Mutating a nanobody against a bacterial HEAT repeat protein

The target is a bacterial HEAT repeat domain-containing protein, or possibly one domain of it: MSNKFLIQALQEHNLPVWDKLHIVLDLAEKKDNEIYPIILDFIEQPEFKRCKGTLIYALENYPPEPLFEKAIDWLIHGEFEVAHGAFNIINKISKLSGDQVDNAYEIIKTFSTNHQNERWRTELLNDVLDMFE

The starting nanobody, numbered sequentially along the chain like the target, is: EVQLVESGGGLVQPGGSLRLSCAASGYTLGTAFVGWYRQAPGKGREFVAAINWYGRTFYADSVKGRFTISRDNSKNTVYLQMNSLRAEDTAVYYCAAKEFDDDPYDYWGQGTQVTVSS

The two are predicted to dock like this:
């Protein structure tokens, strides 16, 4: 079945979420350019609020730099799989500006100071801070 | 009625191995997010390992390289292979399952004791 038919199927209201996630993962593994903006849209939709982690995992197939600011937000506020996907995206970035690093560092430190985190999140946050030196 | 049943715990010497099983009835683990947690006396429950519905695995830093989570869908069972066991791994080990990664856990097992003693 062509990628065009699969993308049209994703827009059907009665297609089960699991089937949509399978299509997303398949097309993202192939680095399909048309699925990328659809993944970003799906992450914001209530239908996918329980499975954002799968959608973010699909984004790991694409260039990470445009996702940096979103990934910082996901790292801090996301549940387990979302936060781990965000970490993987951040870990792949090779070029950041000093302003991007300074802003992200401040956001992570402020969050860590104001919240008591489970050990797994503390580990992810510290790993990201270590990347920033 | 849904049940998660852990088995495979026991007494083992440091450096030894155990394989824990989490078998489910009334619930399909093959499409679930399944996690292992442990609780030592006087401590809070802590994350050990997890496997998601498409087979991606996650580990606590303290067990990376020593523990391996896996799933056998034909047996509706998730395993935790524990190698190079240390005294600090002594705990009751619980499996837990949820439908989606952003859900709270729907079900918890009753736990299996792992004791690492010289």
């Amino acid at each position: 079945m062509s990628n065009k038919f699969l993308i049209q199927a994703l827009q059907e209201h009665n297609l089960p979420v699991w089937d949509k996630l399978h299509i997303v993962l398949d097309l993202a593994e192939k680095k399909d350019n048309e699925i990328y903006p659809i993944i970003l849209d799906f992450i914001e939709q209530p239908e996918f609020k329980r499975c954002k982690g799968t959608l973010i995992y699909a984004l790991e197939n694409y260039p990470p730099e445009p996702l940096f600011e979103k990934a910082i937000d996901w790292l801090i506020h996301g549940e387990f799989e979302v936060a781990h996907g965000a970490f993987n995206i951040i870990n792949k970035i090779s070029k950041l500006s000093g302003d991007q690093v300074d802003n992200a560092y401040e956001i992570i430190k402020t969050f860590s100071t104001n919240h008591q985190n489970e050990r797994w999140r503390t580990e992810l946050l510290n790993d990201v801070l270590d990347m920033f030196e | 009625e849904v049940q998660l049943v852990e088995s495979g715990g026991g007494l083992v010497q440091p450096g030894g191995s155990l394989r824990l099983s989490c078998a489910a009835s009334g619930y399909t683990l093959g499409t679930a997010f399944v996690g292992w947690y442990r609780q030592a006396p006087g401590k809070g429950r802590e994350f050990v390992a997890a496997i998601n519905w498409y087979g991606r695995t996650f580990y606590a830093d303290s067990v990376k390289g020593r523990f391996t989570i896996s799933r056998d869908n034909s047996k509706n069972t998730v395993y935790l292979q524990m190698n190079s066991l240390r005294a600090e791994d002594t705990a009751v080990y619980y499996c837990a399952a949820k439908e989606f990664d952003d859900d709270p856990y729907d079900y918890w097992g009753q736990g299996t004791q792992v004791t690492v003693s010289s």

All structures and binding outcomes described here come from computation, not from experimental measurement.

The first candidate, F33L/N52G/D101Y/D103S, is a far poorer predicted binder than the starting nanobody. Before the change, F33 in CDR1 rests against target F80, and N52 in CDR2 hydrogen bonds to target E81. In CDR3, D101 lies against that same glutamate, and D103 forms a salt bridge with target R50. The candidate cannot be placed on the target with confidence, so there are no new contacts to interpret and no single mutation can be blamed. The starting design remains the parent sequence, the one on which new mutations are made.

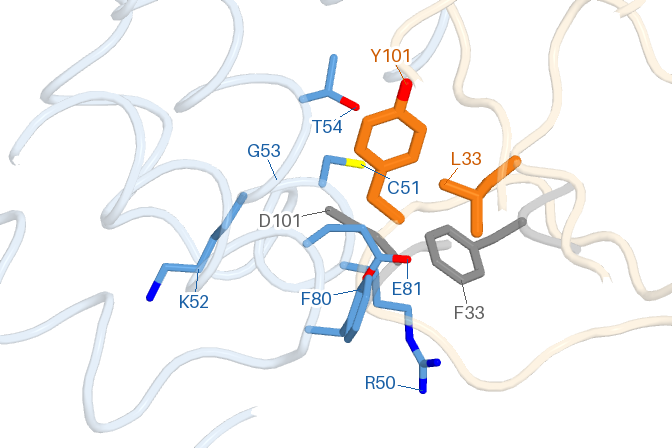
D101Y and F33L are shown near target R50 to T54, F80 and E81, with old side chains in gray, new ones in orange and target residues in blue. Only one of the repeated predictions is pictured each time, with dashes for its possible hydrogen bonds; the text follows the consensus of the predictions, so the two can differ.

T31S, in CDR1, is predicted to be harmless but brings no benefit. The threonine only grazes target W18, and serine, a methyl group smaller, makes no consistent contact. Elsewhere, binder D101 comes to rest on target C51. There seems to have been little to lose at position 31, and the parent sequence keeps its threonine.

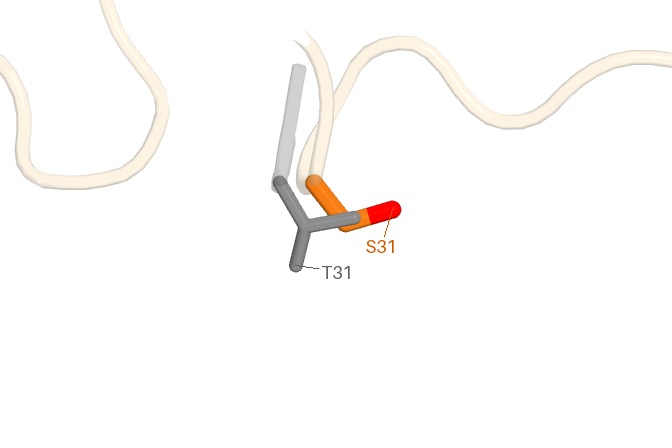
T31S is shown with no target residue near enough to be drawn.

With F58W in CDR2, the nanobody outperforms the parent sequence in silico. Both the old and new rings lie against target F80, E81 and H84. Since the partners are unchanged, a plausible explanation is that tryptophan's broader ring covers this partly aromatic patch more fully. W58 is carried forward.

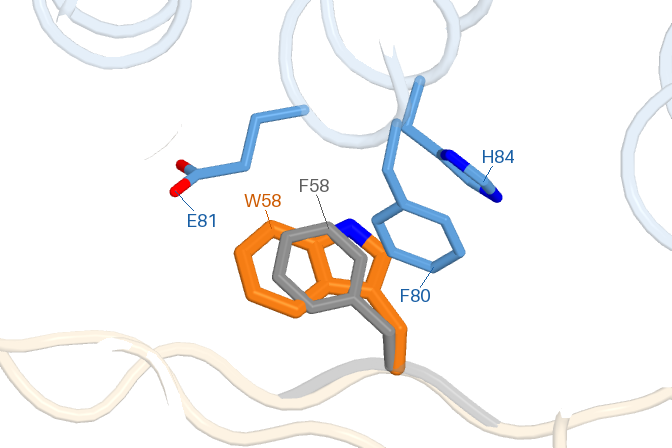
F58W is shown beside target F80, E81 and H84.

The combination F33H/Y54F/F100L/D102G is a better predicted binder. In CDR1, histidine 33 keeps the phenylalanine's packing against target F80 and E81 and adds a hydrogen bond to E81, something a hydrocarbon ring cannot supply. In CDR2, position 54 loses its hydroxyl but still meets target L25, T54 and Y57. In CDR3, leucine 100 stays on target W18 and C51 while exchanging R50 for the nonpolar L21. Glycine 102 gives up the aspartate's packing on target R50 and E79, but retains the backbone-to-backbone hydrogen bond with R50 and adds further bonding to it through the main chain.

Around these sites, binder T31, W53 and D101 gain packing on target W18, T54 and G53, respectively, while binder E99 and D103 lose their salt bridges to R50. A design can therefore shed salt bridges and still be predicted to improve. This candidate alone cannot show which mutation is responsible, and all four enter the parent sequence.

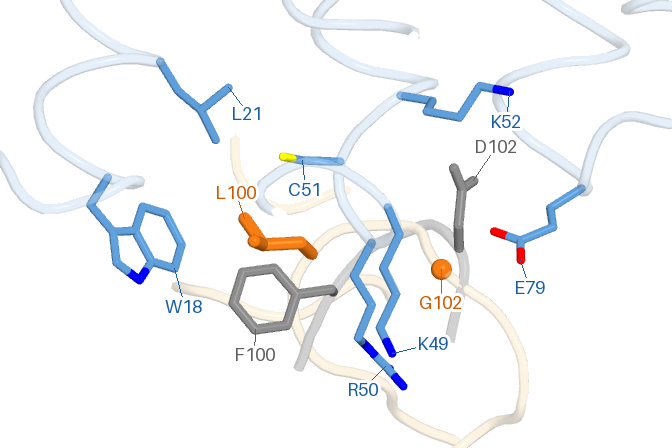
F100L and D102G are shown among target W18, L21, K49 to K52 and E79.

A further change in CDR2, F54L, is predicted to be helpful. Leucine keeps the contacts with target L25 and Y57 and lets go of target T54. Binder W53 loses touch with target L21, and binder D101 is no longer close to the like-charged target E79. An aromatic ring is evidently unnecessary here. A compact hydrophobic side chain may fit better, or the eased repulsion may matter, but the contacts do not settle it. The parent sequence takes L54.

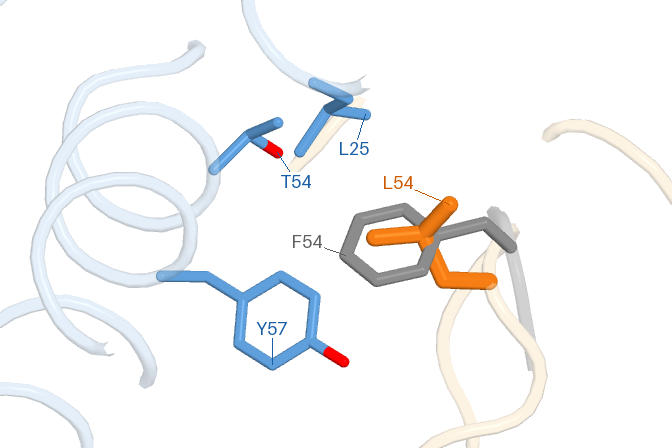
F54L is shown next to target L25, T54 and Y57.

N52W underperforms in silico. Tryptophan reaches more of the target, touching G53, T54 and Y57 as well as E81, but the asparagine's hydrogen bond to E81 is gone. Its CDR2 neighbors also suffer: W53 loses its hydrogen bond to target T54, and L54 comes off target L25. New polar contacts from CDR3, including a salt bridge between K98 and target E81, do not make up the difference. The bulky ring probably displaces a loop that was already well seated, and N52 stays.

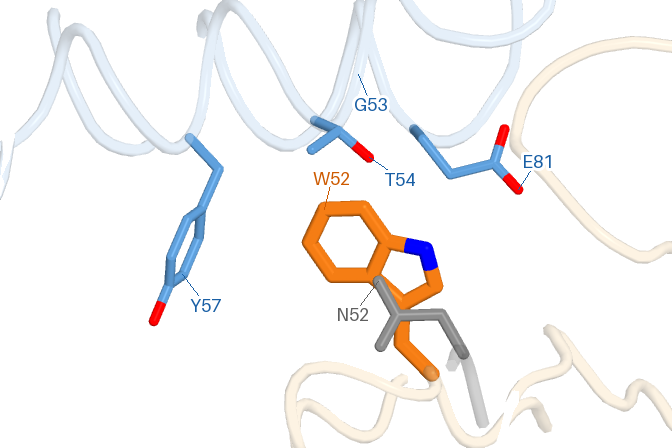
N52W is shown with target G53, T54, Y57 and E81.

In CDR3, G102R gives a poorer predicted binder. Glycine's backbone hydrogen bonds to target R50 are replaced by an arginine lying against R50, positive charge beside positive charge. Binder E99 regains its salt bridge to R50, but binder D101 loses its packing on target G53 and its hydrogen bonds to target T54. Repulsion and a disturbed loop may both contribute, and the mutation is dropped.

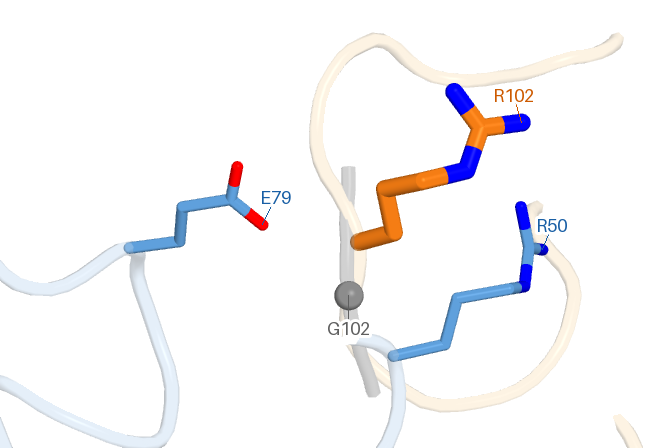
G102R is shown near target R50 and E79.

D101E is predicted to be very harmful. In the parent sequence, this CDR3 aspartate nestles against target C51, G53 and E81, hydrogen bonding to the backbone of R50, G53 and T54 and to T54's side chain. Glutamate keeps these contacts and even adds packing on R50 and T54. The losses appear elsewhere: binder N52 leaves target E81, which now pairs with binder K98, and binder T31 leaves target W18. The likely lesson is that one extra methylene can hold the same site only by shifting its surroundings, so even a conservative swap can be costly. D101 is retained.

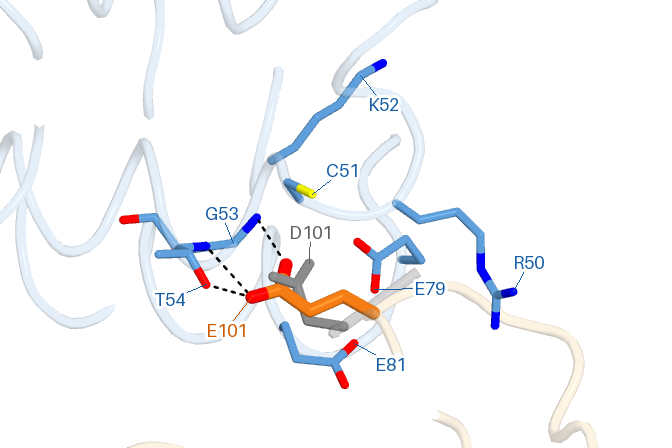
D101E is shown alongside target R50 to T54, E79 and E81.

The W58I candidate is a much poorer predicted binder. Isoleucine still touches target F80 and H84, but no longer E81. Nearby, binder H33 loses target F80, framework residue F47 loses target W120, and binder N52 loses its hydrogen bond to E81. With tryptophan ahead of phenylalanine and isoleucine well behind tryptophan, this site seems to need a broad, flat ring more than simple hydrophobicity. The parent sequence keeps W58.

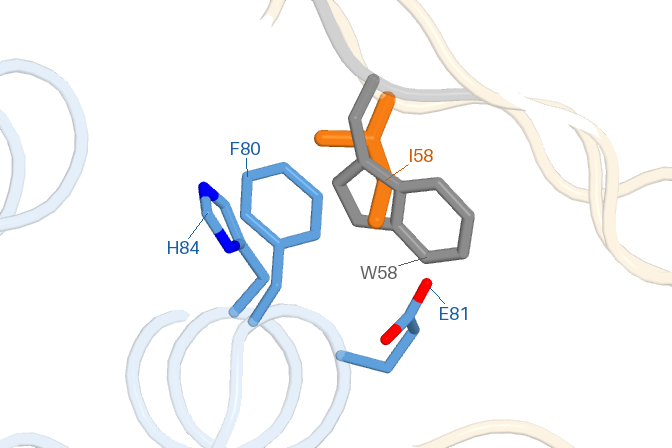
W58I is shown against target F80, E81 and H84.

Together, H33R/K98G/L100F/G102D underperform the parent sequence in silico. Arginine 33 stays on target F80 and turns the hydrogen bond with E81 into a salt bridge. Glycine 98 removes a CDR3 lysine that had only fleeting contact with target R50. The other mutations restore starting residues: F100 trades target L21 for R50, and D102 packs on target R50 and E79 while keeping only the backbone-to-backbone part of glycine's bonding. Binder D103 also loses its backbone hydrogen bond to E79. The new salt bridge does not rescue the set, although the cost cannot be assigned to any one member. None is kept.

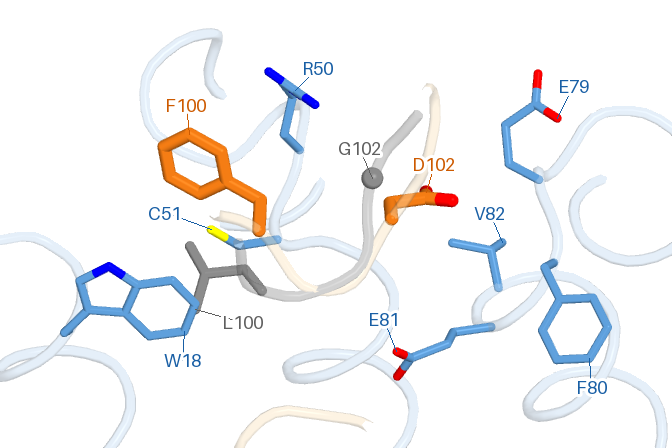
L100F and G102D are shown with target W18, R50, C51 and E79 to V82.

Introducing N52I is predicted to be strongly harmful. Isoleucine is close to asparagine in size, but its side chain cannot hydrogen bond to target E81, and it makes no lasting contact with the target. Binder H33 and F47 lose target F80 and W120, respectively, and binder W53 loses its hydrogen bond to target T54. Binder K98 again pairs with E81 without saving the result. Both isoleucine and tryptophan forfeit the asparagine's hydrogen bond, which suggests that this bond helps position the surrounding residues. N52 remains.

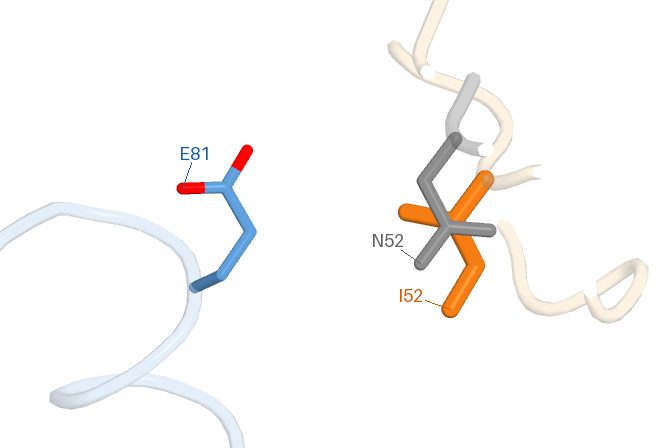
N52I is shown near target E81.

The charge reversal D101R underperforms by a wide margin in silico. The aspartate sits near the like-charged target E81, so arginine might look like a natural partner, but no such salt bridge forms. Arginine instead lies on target W18, and the hydrogen bonds to R50, G53 and T54 vanish. Binder L100 loses target C51, G102 loses its backbone pairing with target R50, and R56 in CDR2 loses its salt bridge to target E60. The fit of a short acid apparently outweighs the nearby repulsion, and D101 stays.

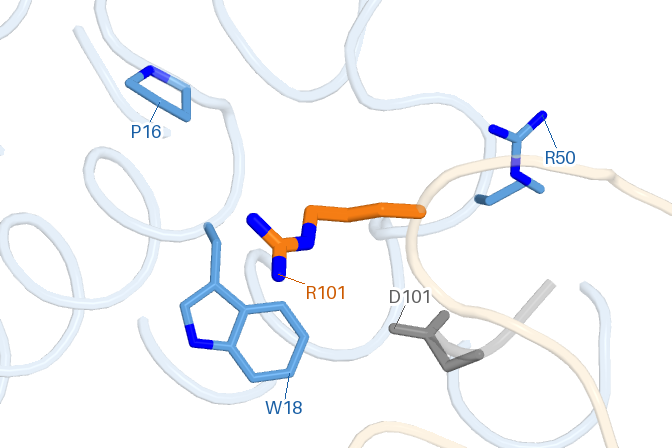
D101R is shown with target P16, W18 and R50, with the old binder overlaid on the new pose.

D103G, in CDR3, is predicted to be harmless, with no clear gain. Glycine preserves the backbone hydrogen bond to target E79 while removing both the aspartate's packing on E79 and the repulsion between the two acids. Binder W53 also regains target L21. These effects may cancel, or the side chain may simply matter little. The parent sequence is unchanged.

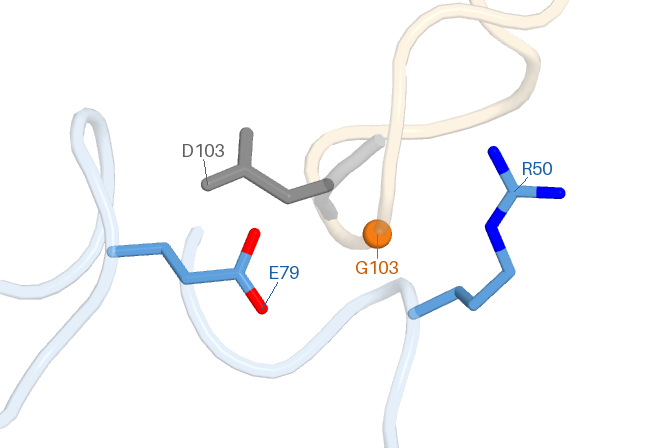
D103G is shown beside target R50 and E79.

With T31V, predicted binding is about the same as for the parent sequence. Valine has threonine's shape, with a methyl in place of the hydroxyl, and rests on target W18 just as threonine does. Along with the earlier serine result, this suggests a tolerant position at the edge of the interface. T31 is kept.

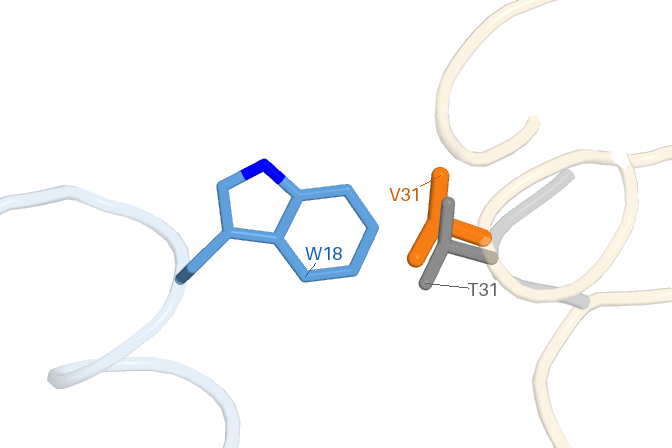
T31V is shown next to target W18.

On its own, G102D yields a poorer predicted binder. Aspartate packs on target R50 and keeps the backbone-to-backbone hydrogen bond, but forms no salt bridge despite the opposite charge. Glycine's additional bonding to R50 is lost, as are the backbone hydrogen bonds from binder D103 to target E79 and from binder P104 to R50. Since both an acid and a base do worse here, glycine's small size and backbone freedom probably matter more than charge. This supports a role for D102G in the earlier combined gain, and G102 stays.

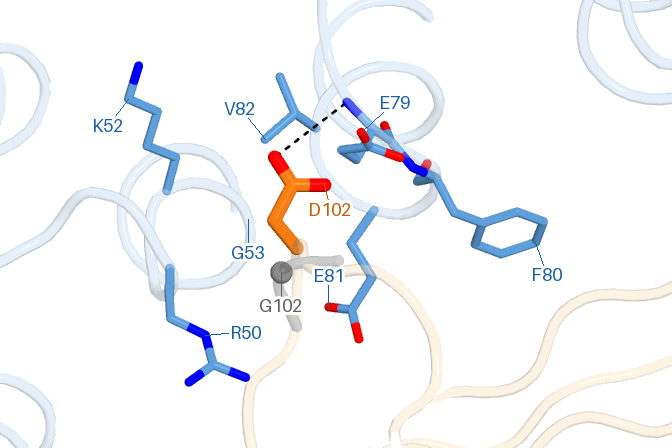
G102D is shown among target R50, K52, G53 and E79 to V82.

The best design overall is the parent sequence reached with F54L, which carries F33H/Y54L/F58W/F100L/D102G relative to the start. It is a far better predicted binder than the starting nanobody, and its interface is modelled with confidence.

Its sequence is: EVQLVESGGGLVQPGGSLRLSCAASGYTLGTAHVGWYRQAPGKGREFVAAINWLGRTWYADSVKGRFTISRDNSKNTVYLQMNSLRAEDTAVYYCAAKELDGDPYDYWGQGTQVTVSS

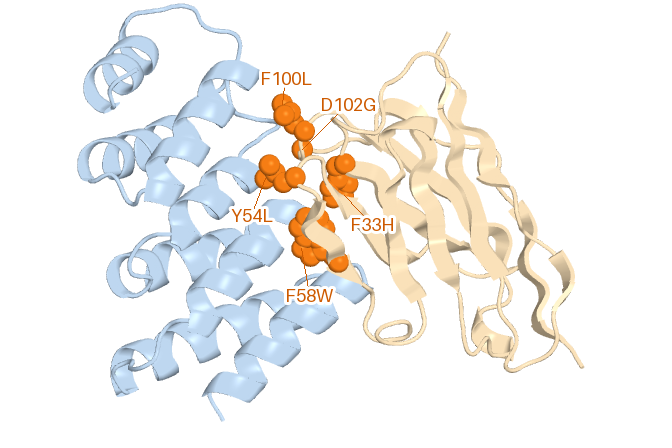
The whole final complex is shown with the target in pale blue, the binder in pale orange and the side chains that differ from the start as orange spheres.

For this target, the predictions favor a broad aromatic ring at binder position 58, best of those tried being tryptophan, over target F80, E81 and H84. Beside it they favor a small hydrogen-bonding side chain, N52, directed at target E81. H33 bonds to the same glutamate, though its benefit was never isolated. On the hydrophobic surface around target W18, L21, L25 and Y57, leucine is preferred to phenylalanine at binder position 54. Binder W53 and L100 also cover this surface, but neither was tested alone.

In CDR3, the predictions favor the short acid D101, hydrogen bonded to target R50, G53 and T54, followed by G102, which appears to let the loop's backbone engage target R50 and E79. Salt bridges from binder E46, R56 and D106 to target R119, E60 and R50, respectively, are present but untested, while binder positions 31 and 103 tolerate the changes tried. The changes to avoid are a hydrophobic residue at 52, a branched aliphatic one at 58, a longer side chain at 101 and a charged one at 102. More generally, the predictions give little reward for a new contact or charge pairing that unsettles the hydrogen bonds around it.